Designing a minibinder against a Streptomyces DUF4326 protein

How does a small helical protein grip a surface made largely of loops and crowded with positive charge? This site on a DUF4326 domain-containing protein from Streptomyces mixes arginines and lysines with aromatic rings and exposed backbone, and each calls for different chemistry. The structures here are all computed rather than measured, so every effect on binding is a prediction.

The target sequence: MAIYEIEFGALGGSRPAPSLTVKTRDITELSRTVVEHARPHITPVLTEMGRPECADALFRVNSDRTMGEFLWLDIAAGKQATFLPARIKTTPERIQRKRTRDWSSNGAKYVGRGSRWGNPNRVLKADGGWAVSHDSGGTVGTFADKSEAHRFAVDAYRSHLKARARLVGEARAELVGRDLMCWCAPELACHADVLLETANEAEAAR

The starting binder, 81 residues long: MSAEEIERKFDKIFEAAIEKYIPYLTEDNDGKEPLEKAVAFIMREARKEPALTNKYSEAQLRRMARRRFKAVIESPEEAMQ

Each candidate makes one substitution in the parent, meaning the best design so far, and is compared with it.

1. Q: Is the Glu5 to Asp candidate predicted to bind the target more strongly? A: Yes, the prediction is stronger binding, and it becomes the parent. Glu5, in the binder's first helix, has no steady partner, whereas Asp5 forms a salt bridge with target Arg166. Nearby, binder Arg8 settles against target Arg116 and Glu170, and binder Asp11 against Arg116, although binder Val72 leaves target Gly114. The charge is unchanged, so the shorter side chain probably positions it better.

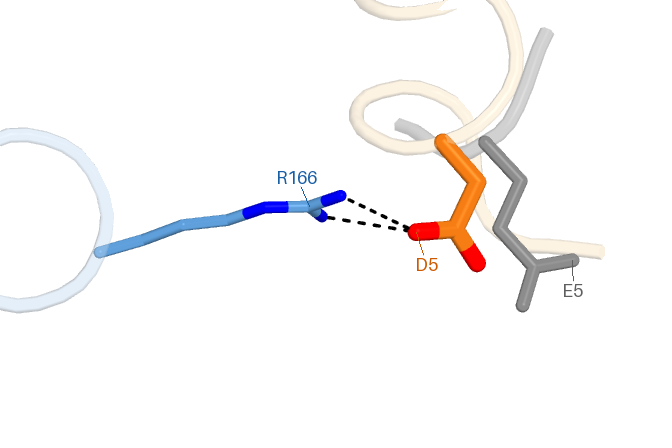
Glu5 to Asp beside target Arg166, with the old side chain gray, the new one orange and the target blue. In every panel, a dashed line is a polar contact in that particular model; the discussion ignores those that don't recur across predictions.

2. Q: What does Glu58 to Asp do to the binder's affinity? A: Nothing meaningful; predicted affinity holds steady, and the parent stays. This is the same shortening, now in the fourth helix, but here neither acid makes lasting contact with the target.

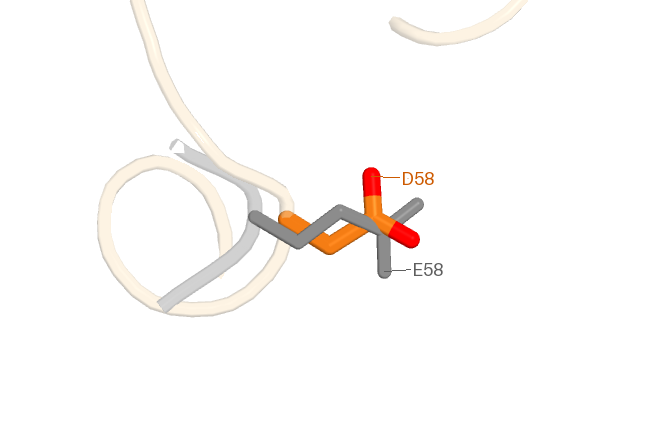
Glu58 to Asp, with no target residue near enough to draw.

3. Q: Would the binder bind better or worse after Asp11 to Gln? A: Far worse, by prediction, so Asp11 stays. Both residues rest against target Arg116 from the first helix. Glutamine adds a hydrogen bond to the backbone of target Gly114, and more backbone bonds appear elsewhere. However, binder Glu4 and Asp5 lose target Arg166, and binder Arg8 loses Arg116. Removing a negative charge beside these arginines plausibly costs more than the new bonds repay.

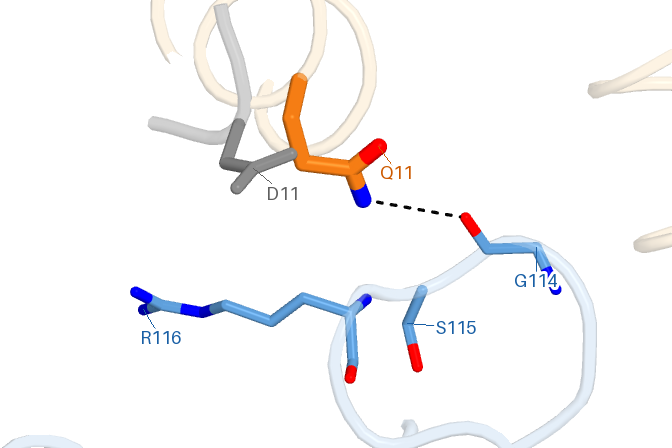
Asp11 to Gln with target Gly114, Ser115 and Arg116.

4. Q: Which direction does affinity move with Met80 to Phe? A: Nowhere; computed affinity stays put, as does the parent. Methionine, in the binder's tail, lies against target Leu124 and Lys125. Phenylalanine keeps only Leu124, while binder Thr26 picks up target Arg101. The ring seems to offer no advantage over the flexible chain.

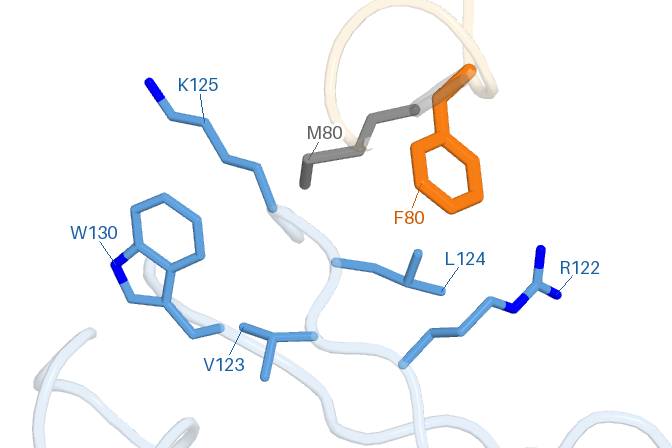
Met80 to Phe near target Leu124, Lys125 and Trp130.

5. Q: Can we make Glu15 to Gly without losing binding? A: No, predicted binding drops sharply, and Glu15 is retained. This first-helix glutamate forms salt bridges with target Lys109 and Arg116, despite the like charge of target Glu174 nearby. Glycine holds nothing, and the contacts of binder Arg8 with target Arg116 and binder Glu27 with target Arg99 also diminish. The missing side chain is the likely cause, and glycine may loosen the helix too.

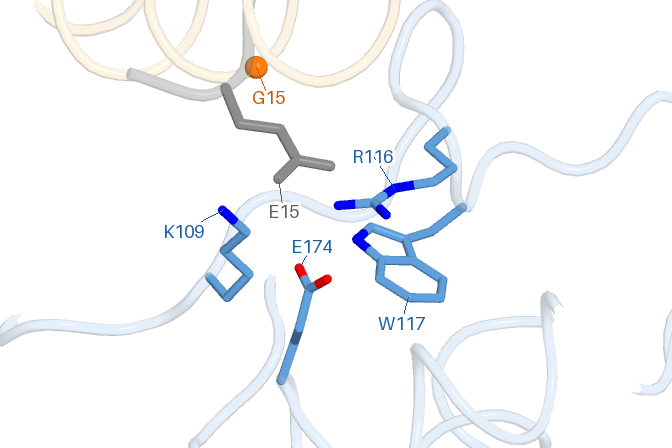
Glu15 to Gly with target Lys109, Arg116, Trp117 and Glu174.

6. Q: Who can tell me what Asp28 to Phe does to affinity? A: It leaves modelled affinity about the same, and the parent stands. In this binder loop, aspartate both leans on target Arg101 and pairs with its charge. Phenylalanine keeps the contact without the salt bridge. An aromatic ring can sit favorably against arginine, which may compensate.

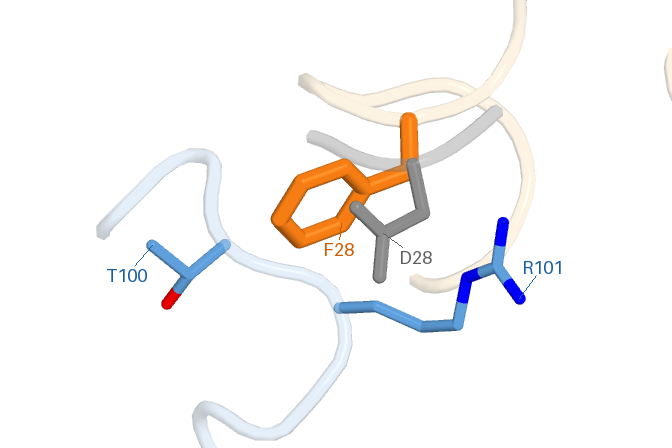
Asp28 to Phe beside target Thr100 and Arg101.

7. Q: Is the Ile18 to His candidate predicted to bind more strongly? A: No, it is expected to bind more weakly, so Ile18 remains. Either residue reaches target Tyr110 from the first helix. With histidine, though, binder Ile22 loses that ring, binder Glu19 loses its salt bridge to target Lys109, and hydrogen bonds to target Arg97 rearrange. The more polar ring apparently suits this patch less well than a branched hydrocarbon.

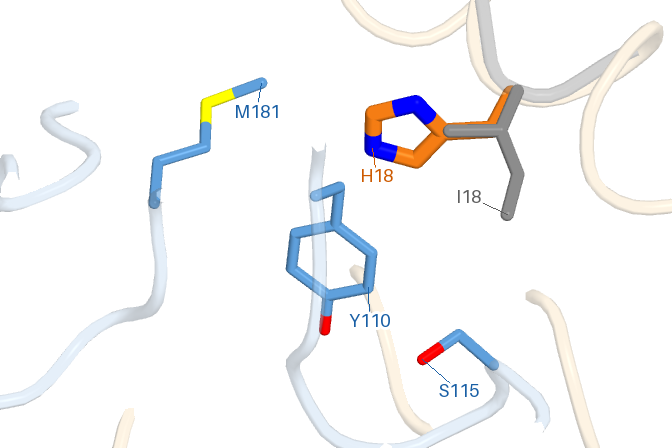
Ile18 to His with target Tyr110, Ser115 and Met181.

8. Q: What does Val72 to Leu do to affinity? A: It lowers predicted affinity, and we keep valine. From the fourth helix, Val72 touches target Tyr110 and hydrogen-bonds through its backbone to target Arg97. Leucine keeps Tyr110 but loses the bond, the binder shifts, and its Glu15 parts from target Lys109. The longer side chain may be too bulky for the original fit.

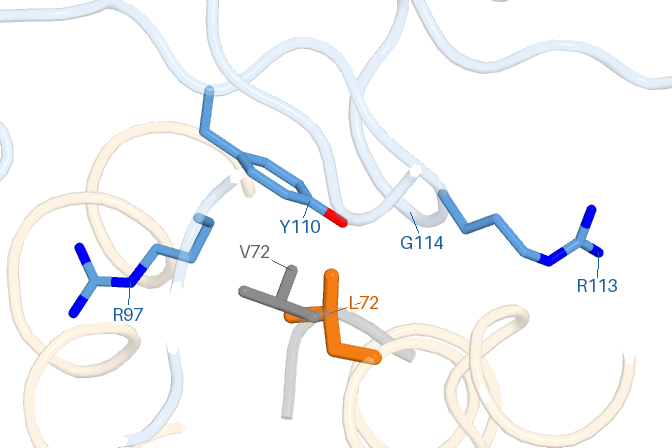
Val72 to Leu among target Arg97, Tyr110, Arg113 and Gly114.

9. Q: Would binding be better or worse after Ser75 to Asp? A: Neither; it is predicted to be similar, and the parent is unchanged. Both loop residues lie against target Trp183. Binder Thr26 and Asn29 gain backbone hydrogen bonds to target Arg99, without evident benefit, and the added charge finds no salt bridge.

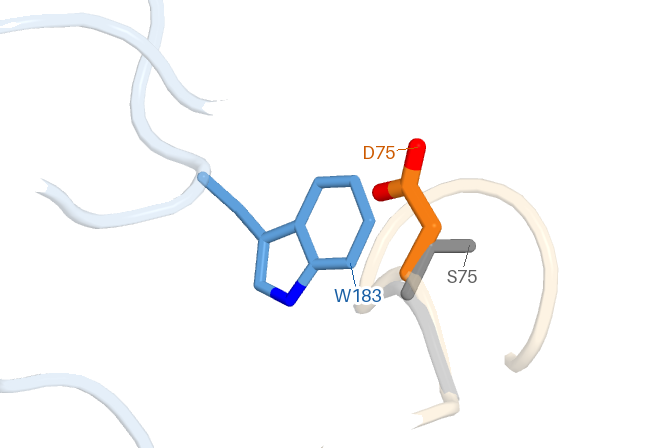
Ser75 to Asp beside target Trp183.

10. Q: Which way does affinity move with Glu15 to Trp? A: Nowhere much, by prediction, so glutamate stays. The salt bridges to target Lys109 and Arg116 give way to packing against Ser115 and Arg116. The binder repositions, gaining contacts with target Arg113 and Gly114 while its Glu4 and Asp5 release target Arg166. Taken with the glycine result, this suggests that position 15 needs a side chain that engages the target, through either charge or broad surface.

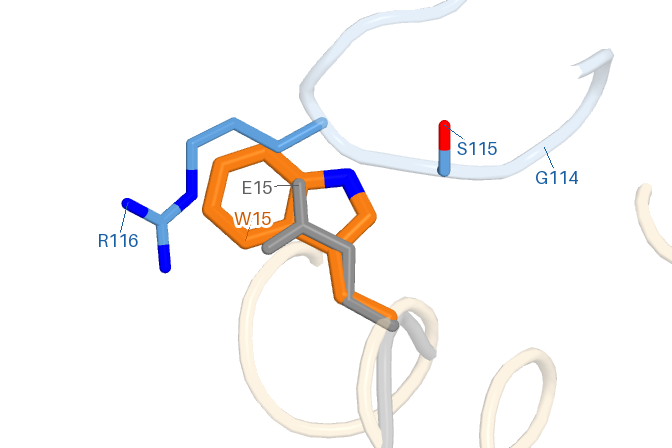
Glu15 to Trp near target Gly114, Ser115 and Arg116, with the old binder overlaid on the new pose.

11. Q: Can we make Met80 to Tyr without losing binding? A: Yes, binding is expected to hold steady, though the parent keeps its place. Like phenylalanine, tyrosine retains target Leu124 and gives up Lys125. This tail position seems indifferent among the large side chains tried.

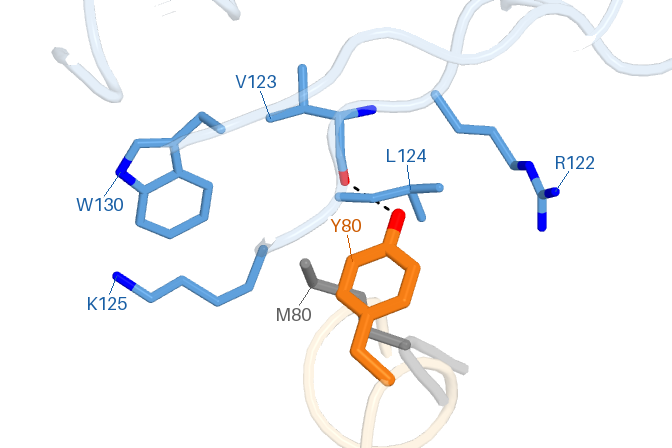
Met80 to Tyr near target Leu124, Lys125 and Trp130.

12. Q: What would you say Asp5 to Gln does to affinity? A: It lowers computed affinity, so Asp5 stays. The salt bridge to target Arg166 disappears, and binder Arg8 comes away from target Arg116 and Glu170, reversing the first candidate's gains at these spots. Neither glutamine nor glutamate finds a steady partner here, which points to aspartate's combination of short reach and negative charge.

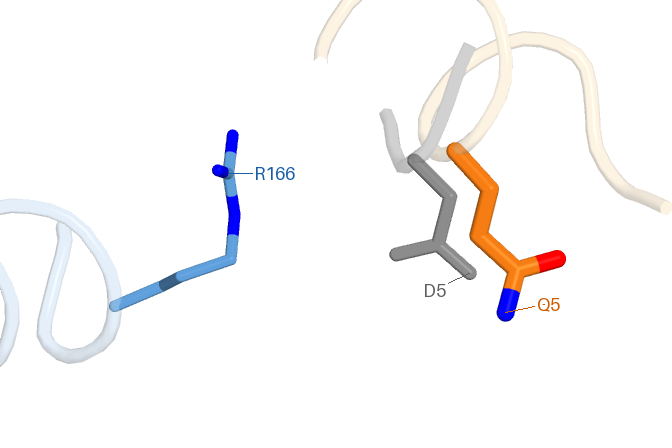
Asp5 to Gln beside target Arg166.

13. Q: Is the Phe14 to Val candidate predicted to bind more strongly? A: Yes, modelled binding strengthens, and this becomes the parent. Phenylalanine in the first helix rests on target Gly114, which valine only grazes. The binder resettles: its Glu15 meets target Ser115 and hydrogen-bonds to the backbone of Arg116, while its Ile22 reaches target Trp183. Binder Lys12 escapes the like charge of Arg116 but loses a salt bridge to target Glu174, as Glu15 does to target Lys109. Less bulk perhaps lets the neighboring residues fit better.

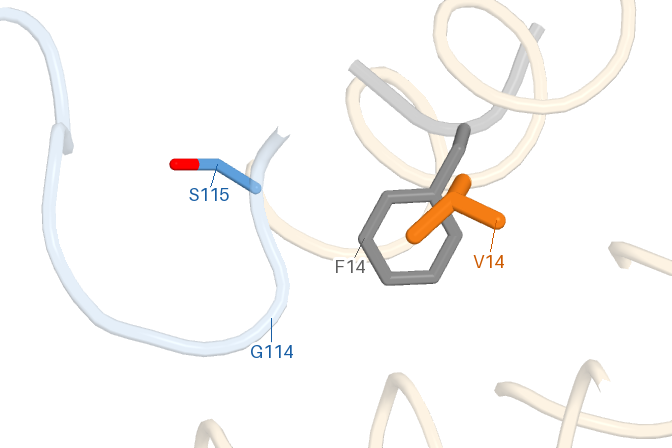
Phe14 to Val with target Gly114 and Ser115.

14. Q: What does Glu49 to Arg do to affinity? A: Nothing meaningful is predicted, and the new parent stands. Neither residue in this binder loop steadily engages the target, which probably explains why a charge reversal is tolerated.

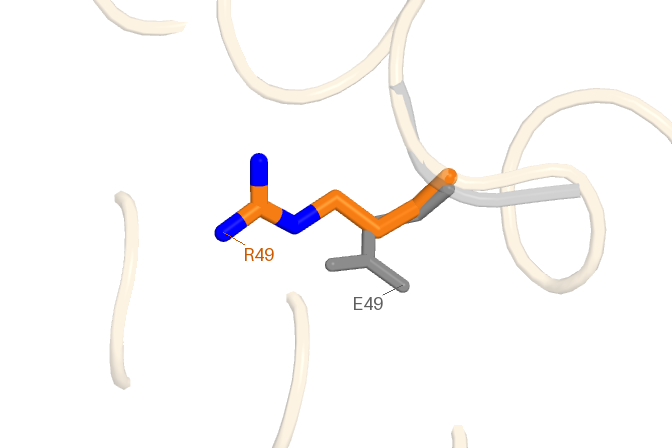
Glu49 to Arg, with no target residue within drawing range.

15. Q: Would the binder bind better or worse after Lys9 to Met? A: Neither; expected binding is similar, so lysine remains. Although position 9 belongs to the first helix, neither side chain has a lasting target partner. Removing a positive charge here seems to achieve little.

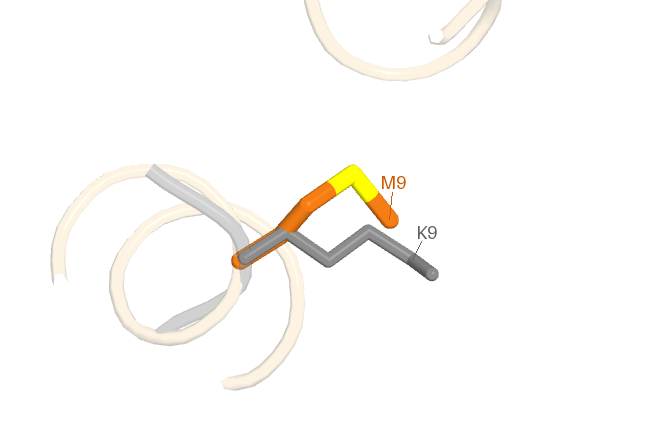
Lys9 to Met, with no target residue close enough to show.

16. Q: Which direction does affinity move with Phe41 to Tyr? A: Predicted affinity stays put, and so does the parent. This ring in the binder's second helix makes no persistent target contact, with or without the hydroxyl.

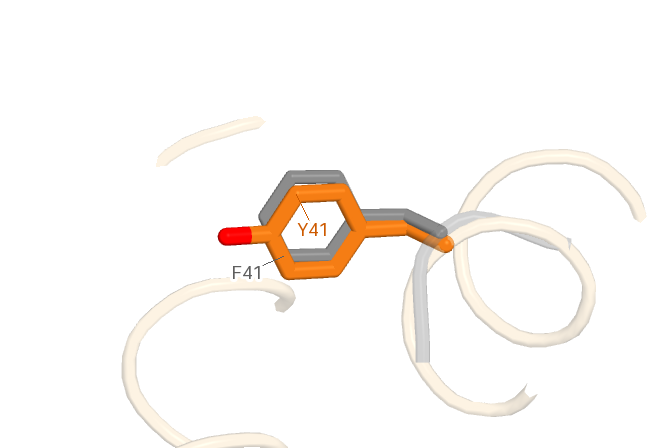
Phe41 to Tyr, with no target residue near enough to appear.

The best design overall is candidate 13, carrying Glu5 to Asp and Phe14 to Val. It is predicted to bind far better than the start, and its interface is modelled with confidence.

Its sequence: MSAEDIERKFDKIVEAAIEKYIPYLTEDNDGKEPLEKAVAFIMREARKEPALTNKYSEAQLRRMARRRFKAVIESPEEAMQ

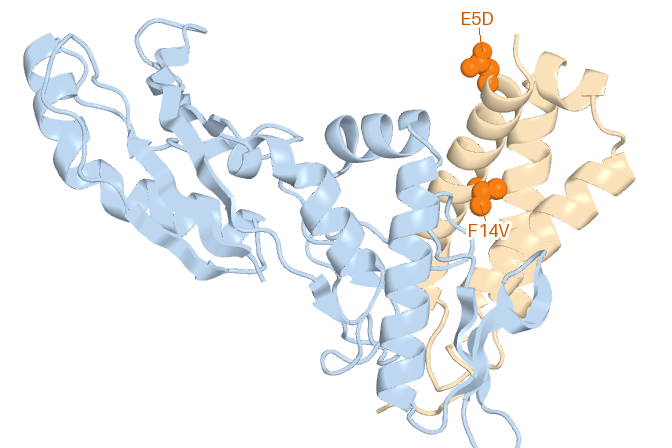
The final complex, with the target pale blue, the binder pale orange and the changed side chains, Asp5 and Val14, as orange spheres.

So what does this target want? Along the binder's first helix, the predictions favor acids facing the target's positive charges: Asp5 at Arg166, and Asp11 and Glu15 at Arg116. Binder Glu19 also pairs with target Lys109, though it is never varied. Position 15 accepts tryptophan, while position 14 does better with valine than phenylalanine. Around target Tyr110, the favored design gathers the branched hydrophobic side chains of Ile18, Ile22 and Val72. Binder Glu27 and Ile73 hold target Arg99 through their backbones, binder Arg68 bonds to the backbone of target Gly114, and either aspartate or phenylalanine at position 28 serves against target Arg101.

The predictions argue against glutamine at binder positions 5 and 11, the longer acid at 5, glycine at 15, histidine at 18 and leucine at 72. The substitutions tried at 75 and 80, and at positions without steady target contact, bring no expected gain.